# Mutations in a minibinder against a Nudix hydrolase domain-containing protein

The target was a Nudix hydrolase domain-containing protein from Gammaproteobacteria.

Target sequence, possibly a single domain: MKKIVPIVLRRQKQQLDILVFKHPLAGIQLVKGTIERDEHHQNAAIRELFEESGLIAEPNPKFIGNFQIKFNQQNWYFYLCKVSADLAETWTHHCQDGGGLDFEFFWFPLYQQPTDNWHVMFQEALGFIKEQQDLF

Starting binder sequence: DEEFEEEIEDLLEQLEETGENIDRAFDRLEREIERIVKEKDKSEEEKEKELKKAVKQFQFSIIDNIMDIQYVLRQIRKEIEKNKKKKKKKKR

This is the structural model for those sequences.
């Protein structure tokens, strides 16, 4: 099973922030979803970002790498998405996944150590994303 | 036909993967509990915080795998319906 991870970055002065959300049951996470059969990865990134966050990405998200998560042996494919709209500091998006949940989106400093007990899978993912910084 | 059978076999492989991931989640929870209980250099309060964190990690892993199972089952249903339509077209 292949997973898509659409990444949104925000540069404020000399700090990079990454878009994350608080899951009501599981804590701080990145947007992640299953790539459908025969779905082009760029389309999967745009679709998943919209479904979970409500954000509309620009066409042609940039591939920044794939990584096999040690925790569950899944292959995750990371795409950098650009969003042209001005983004709020925080917002809540109602997602149909899990019977309808409210995801609280906010910005996390990319180079800060996770301090909110991120799930191990997303700690691994954040580490991989930081290693790809030359592609930003 | 071979295309249908290959698609179903691939989906069944994905379903087996979710079962393996659930097993890993239980194994990880068990190892974390043993590590926390055996820790000598932490207070009971620190151990309780670590245990709560381990339980939350486990809970999300289970929720994530349930969602993956639901996805796979939906795809199996779609393949069955697609194959039914294909057989009706061949009878004409």

All structures and outcomes described here were computed, and none was measured in an experiment.

## Trial 1: E17D

E17, in binder helix 1, hydrogen-bonded to the backbone of target M1. Shortening it to aspartate was predicted to be tolerated, and the starting design remained the baseline, the best design so far. D17 had no steady target contact, while binder Y71 came to rest against M1, which may have offset the loss.

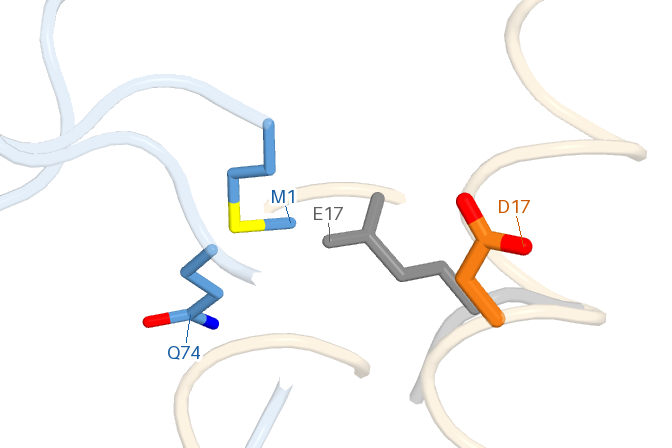
E17D near target M1 and Q74, with the old side chain in gray, the new one in orange and target residues in blue. The close-ups each come from a single predicted structure, whose polar contacts are dashed; some don't hold up in repeat predictions, and the text doesn't count them.

## Trial 2: S61A

S61, in binder helix 2, lay against target F71 and hydrogen-bonded to target H119. With alanine there, the modelled interaction was about as strong, and the baseline stood. A61 still touched F71 but could not form the hydrogen bond, suggesting that the hydroxyl was dispensable.

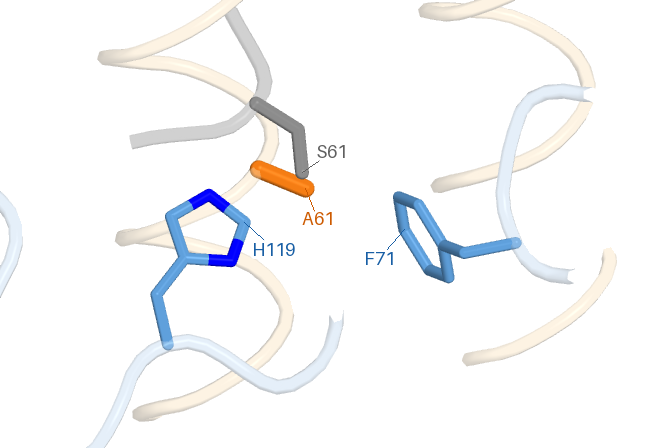
S61A beside target F71 and H119.

## Trial 3: V55T

V55, in binder helix 2, had no consistent contact with the target. Replacing it with threonine brought no predicted gain or loss, and the mutation was set aside. T55 did not engage the target either, which probably explains why the added polarity mattered little.

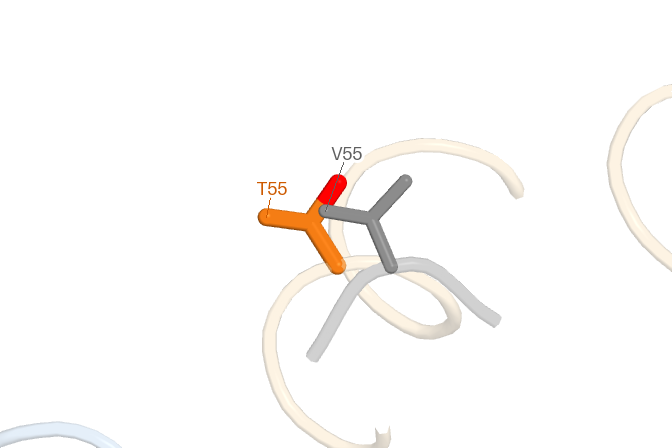
V55T, with no target residue near enough to show.

## Trial 4: E7S

E7, in binder helix 1, lay along target R37 and formed a salt bridge with it. The change to serine was favored by the calculation and became the baseline. S7 hydrogen-bonded to R37 instead. Elsewhere, binder E17 settled against target M1, binder K56 hydrogen-bonded to target N117, and binder F60 traded target Q29 and M121 for G27. The shorter side chain may have let the binder sit differently while still giving R37 a polar partner.

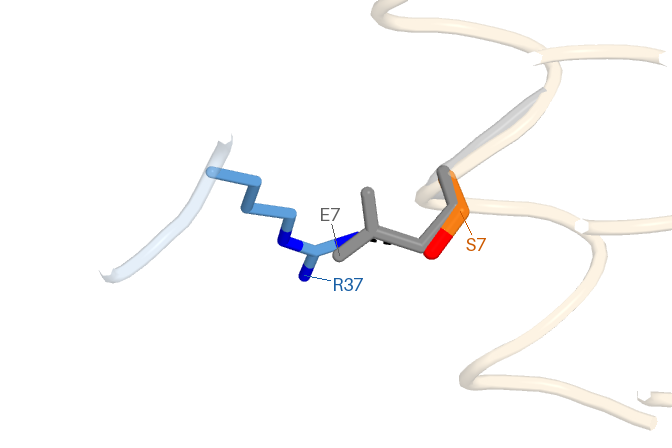
E7S beside target R37, with the old binder superimposed on the new pose.

## Trial 5: Q75R

Q75, in binder helix 2, only grazed target E36. Arginine in its place was predicted to be neutral and was not adopted. R75 also just brushed E36, apparently too loosely for the opposite charges to help.

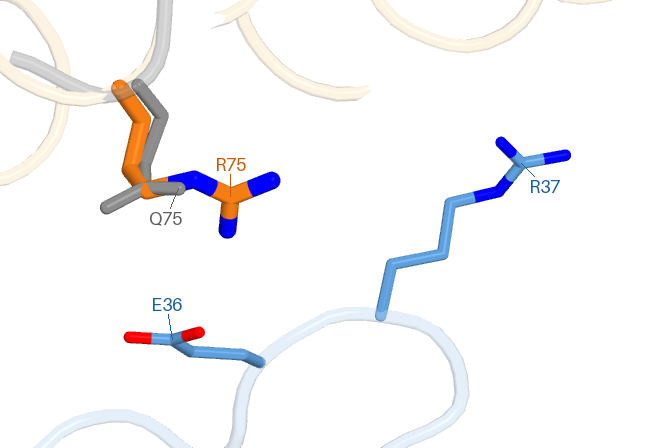
Q75R near target E36 and R37.

## Trial 6: Q57N

Q57, in binder helix 2, hydrogen-bonded to the backbone of target W118 and V120 and leaned on H119. Shortening it to asparagine was predicted to destabilize the complex, so glutamine stayed. N57 made only a backbone hydrogen bond to H119, and binder K56 lost its bond to target N117. The same amide, one methylene shorter, probably could not reach its partners in this target loop.

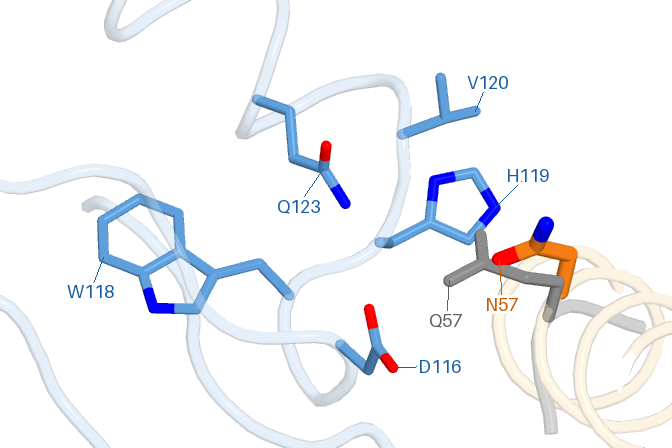
Q57N with target D116, W118, H119, V120 and Q123.

## Trial 7: D68E

D68, in binder helix 2, touched target M1 and formed a salt bridge with target K3. When it was lengthened to glutamate, the modelled interaction got weaker, and the baseline was kept. E68 preserved both interactions, so the local contacts do not explain the result. Binder R28 did lose a hydrogen bond to the backbone of target F71, perhaps because the extra length nudged the binder.

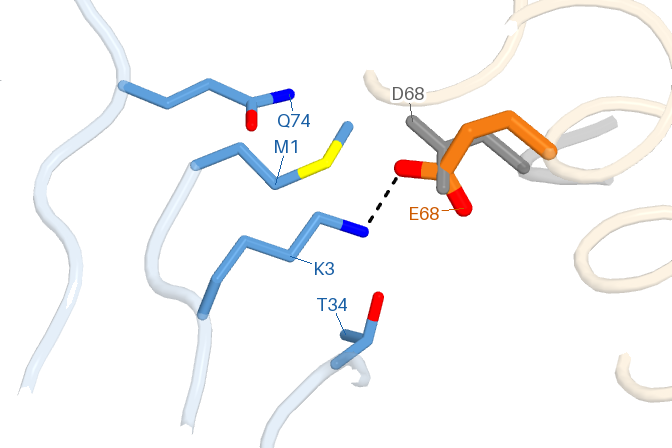
D68E among target M1, K3, T34 and Q74.

## Trial 8: S61Q and Q75Y

In binder helix 2, glutamine replaced S61, which contacted target F71 and H119, and tyrosine replaced Q75, which skimmed target E36. The pair was disfavored by the calculation and dropped. Q61 lay against F71 and H119 and kept the hydrogen bond to H119, while Y75 rested on target R37. Binder R28 and K56 lost their bonds to target F71 and N117, respectively. Crowding at position 61 is plausible, since alanine had been tolerated, but neither mutation was tested alone.

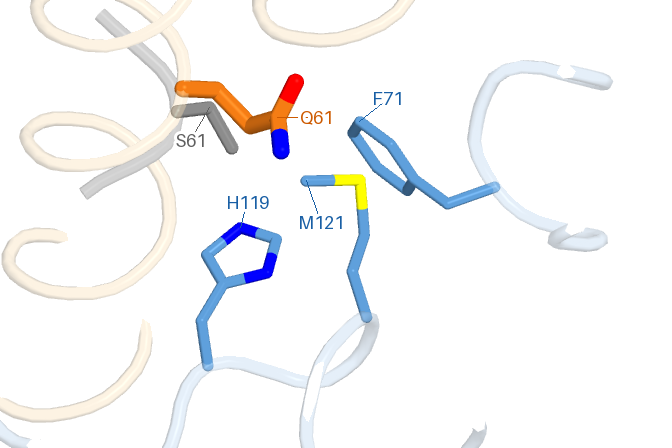
S61Q beside target F71, H119 and M121.

## Trial 9: F60V and D68W

In binder helix 2, valine replaced F60, which nestled among target A26, G27, N117, W118 and H119, and tryptophan replaced D68, the partner of target M1 and K3. The result was a large predicted loss, and neither mutation was kept. The binder could not be placed reliably, so no new contacts can be described. Removing an aromatic ring from between target loops, swapping a salt bridge for bulk, or both could have been responsible.

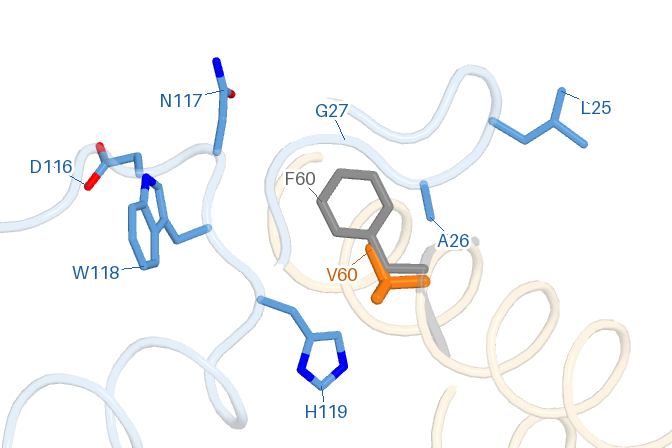
F60V with target L25 to G27 and D116 to H119.

## Trial 10: E17K

In the baseline, binder E17 both lay against target M1 and hydrogen-bonded to its backbone. Reversing the charge with lysine was predicted to be damaging, and E17 stayed. K17 found no lasting partner, and the binder shifted: its N21 and R24 bonded to the backbone of target N72 and F71, while its F60 left target G27 and N117. A positive charge may be poorly suited to the target's amino terminus.

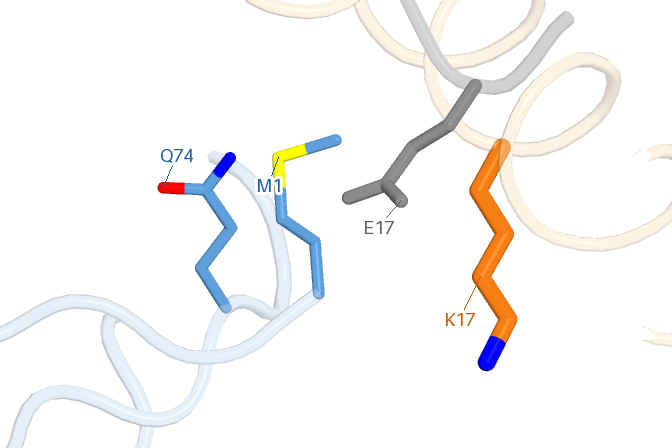
E17K near target M1 and Q74.

## Trial 11: E17T

Threonine next replaced binder E17, the helix 1 partner of target M1. The calculation disfavored it, leaving the baseline unchanged. T17 made no steady contact, and binder Q14 also lost touch with M1. Aspartate had given up the M1 bond without a predicted penalty, so negative charge may be what matters here, although that trial used an earlier baseline.

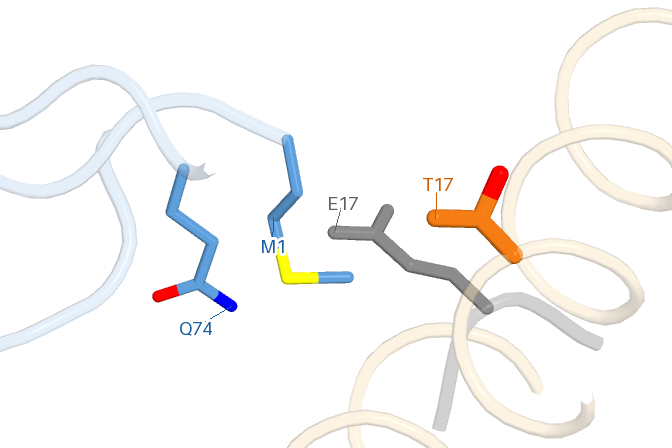
E17T near target M1 and Q74.

## Trial 12: Y71L

Y71, in binder helix 2, lay across target T34 and E36. With leucine there, the modelled interaction became much weaker, and tyrosine was retained. L71 reached only T34. Farther along the helix, binder K56, Q57 and F60 lost contacts with target N117, W118 and G27, respectively. The broad ring probably covered this loop as leucine could not, and may have helped seat the whole helix.

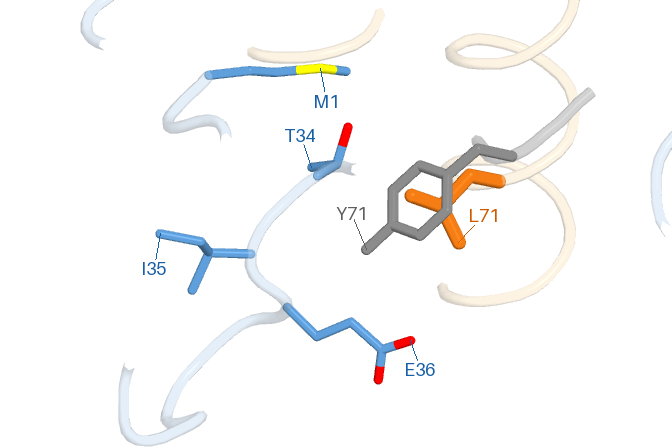
Y71L with target M1, T34, I35 and E36.

## Trial 13: D64L

D64, in binder helix 2, formed a salt bridge with target K32 and touched target M121. Leucine at this position was predicted to stabilize the complex and joined E7S in the baseline. L64 packed against target H119 and F122, and binder Q57 gained a hydrogen bond to the backbone of target D116. Beside those rings, a nonpolar side chain likely fit better than a carboxylate, whose salt bridge may not have repaid the cost of shedding water.

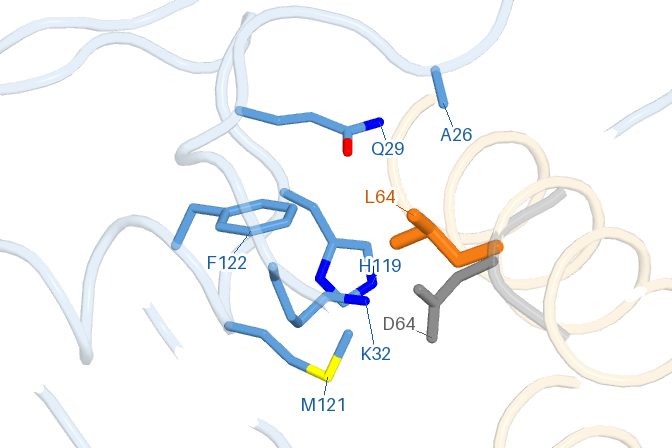
D64L among target A26, Q29, K32, H119, M121 and F122.

## Trial 14: F4T

F4, in binder helix 1, had no regular partner on the target. Exchanging it for threonine was predicted to be tolerated, but the mutation was not carried forward. T4 likewise made no steady contact, so the ring seemed to contribute little to the interface.

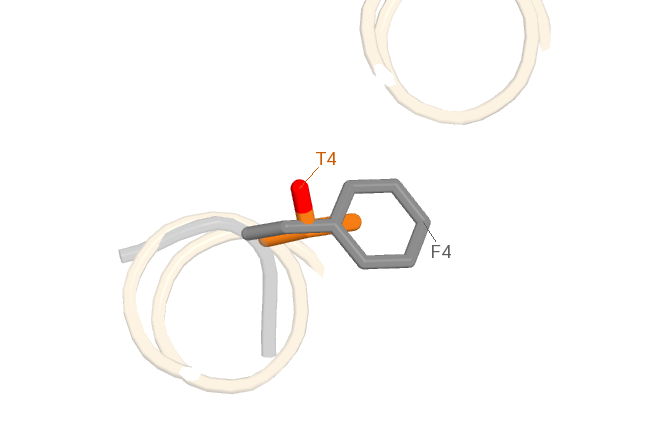
F4T, with no target residue close enough to draw.

## Trial 15: M67E and Q70R

In binder helix 2, glutamate replaced M67, which rested on target H23, and arginine replaced Q70, which scarcely reached target G98. Together they were predicted to be advantageous, and both entered the baseline. E67 hydrogen-bonded to H23, and R70 lay against G98. A polar partner for the histidine and a longer reach toward the glycine's loop could each have helped, but their contributions were not separated.

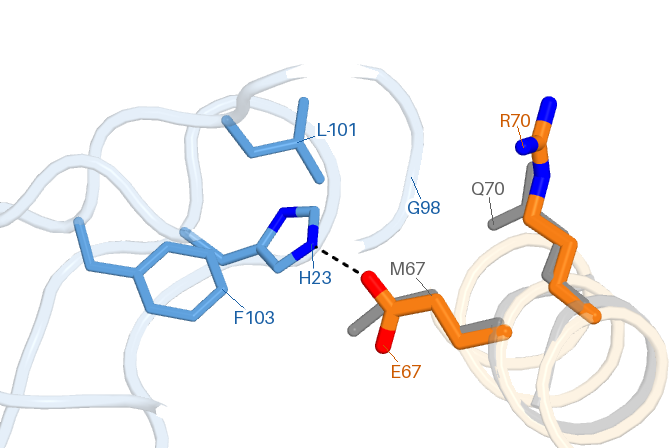
M67E and Q70R with target H23, G98, L101 and F103.

## Trial 16: E3K

E3, near the start of binder helix 1, made no persistent target contact. Switching it to lysine left the modelled interaction essentially unchanged, and the baseline stood. The lysine found no partner either, suggesting that charge here mattered little.

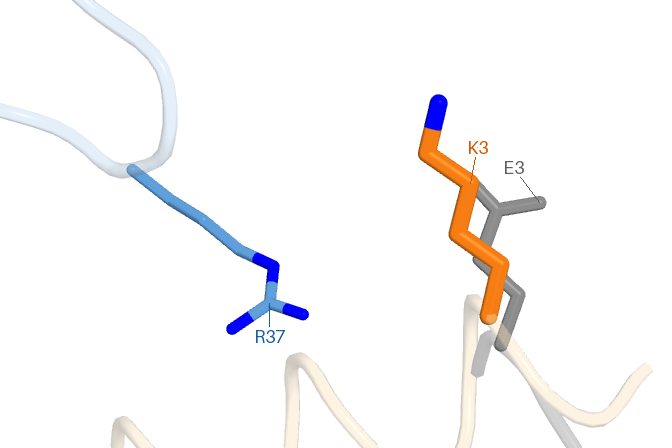
E3K with target R37.

## Trial 17: F4T and Q14E

In binder helix 1, threonine replaced the unengaged F4, and glutamate replaced Q14, which touched target M1. The combination gave a predicted loss and was not kept. T4 remained without a partner. E14 still touched M1 and now hydrogen-bonded to its backbone, but binder E17 lost its contacts with target M1 and Q74. Since F4T alone had been tolerated, Q14E was the likelier cause, perhaps because neighboring glutamates competed for the same site.

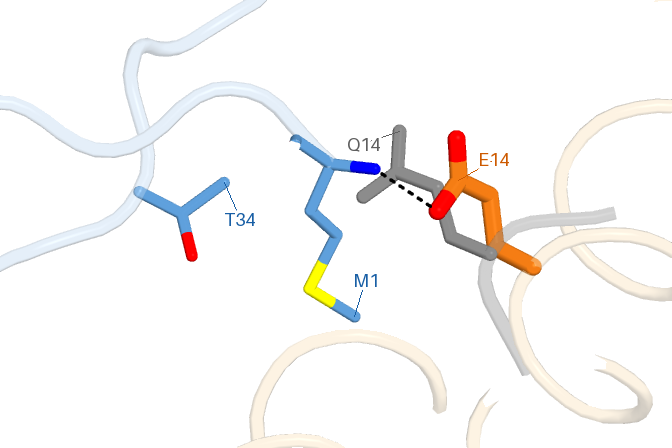
Q14E beside target M1 and T34.

## The design with E7S, D64L, M67E and Q70R

The best design overall carried E7S, D64L, M67E and Q70R. The calculation strongly favored it over the starting binder, and its interface was predicted with confidence.

Final binder sequence: DEEFEESIEDLLEQLEETGENIDRAFDRLEREIERIVKEKDKSEEEKEKELKKAVKQFQFSIILNIEDIRYVLRQIRKEIEKNKKKKKKKKR

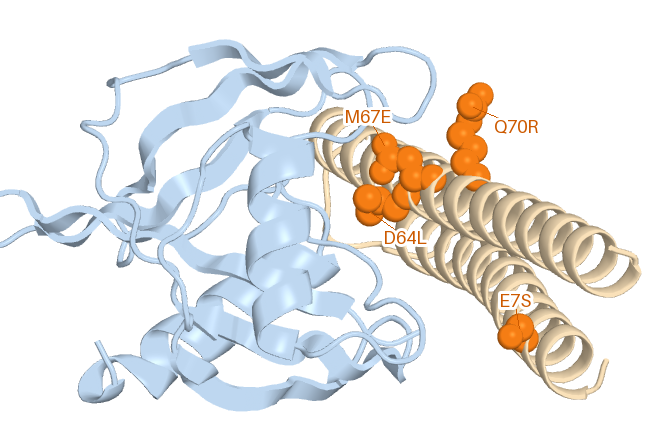
The whole final complex, with the target in pale blue, the binder in pale orange and side chains that differ from the start as orange spheres.

## What the predictions favored against this target

Binder helix 2 carried most of the modelled interface. The predictions favored glutamine at 57, long enough to reach the target backbone around W118 and V120, and nonpolar leucine at 64 against target H119 and F122. They also favored aspartate at 68 facing target K3 and tyrosine at 71 across target T34 and E36. Support for an aromatic ring at 60, a small residue at 61, and glutamate at 67 with arginine at 70 rested on paired mutations and was less certain for each position. In binder helix 1, small, polar serine at 7 suited target R37, and an acidic residue at 17 suited target M1.

The changes to avoid, by these predictions, were shortening binder Q57, lengthening D68, replacing Y71 with leucine, putting lysine or threonine at 17, and probably adding a competing acid at 14. S61Q with Q75Y was also disfavored, and F60V with D68W strongly so. The single mutations tried at binder positions 3, 4, 55 and 75, which had little or no target contact, made no appreciable predicted difference.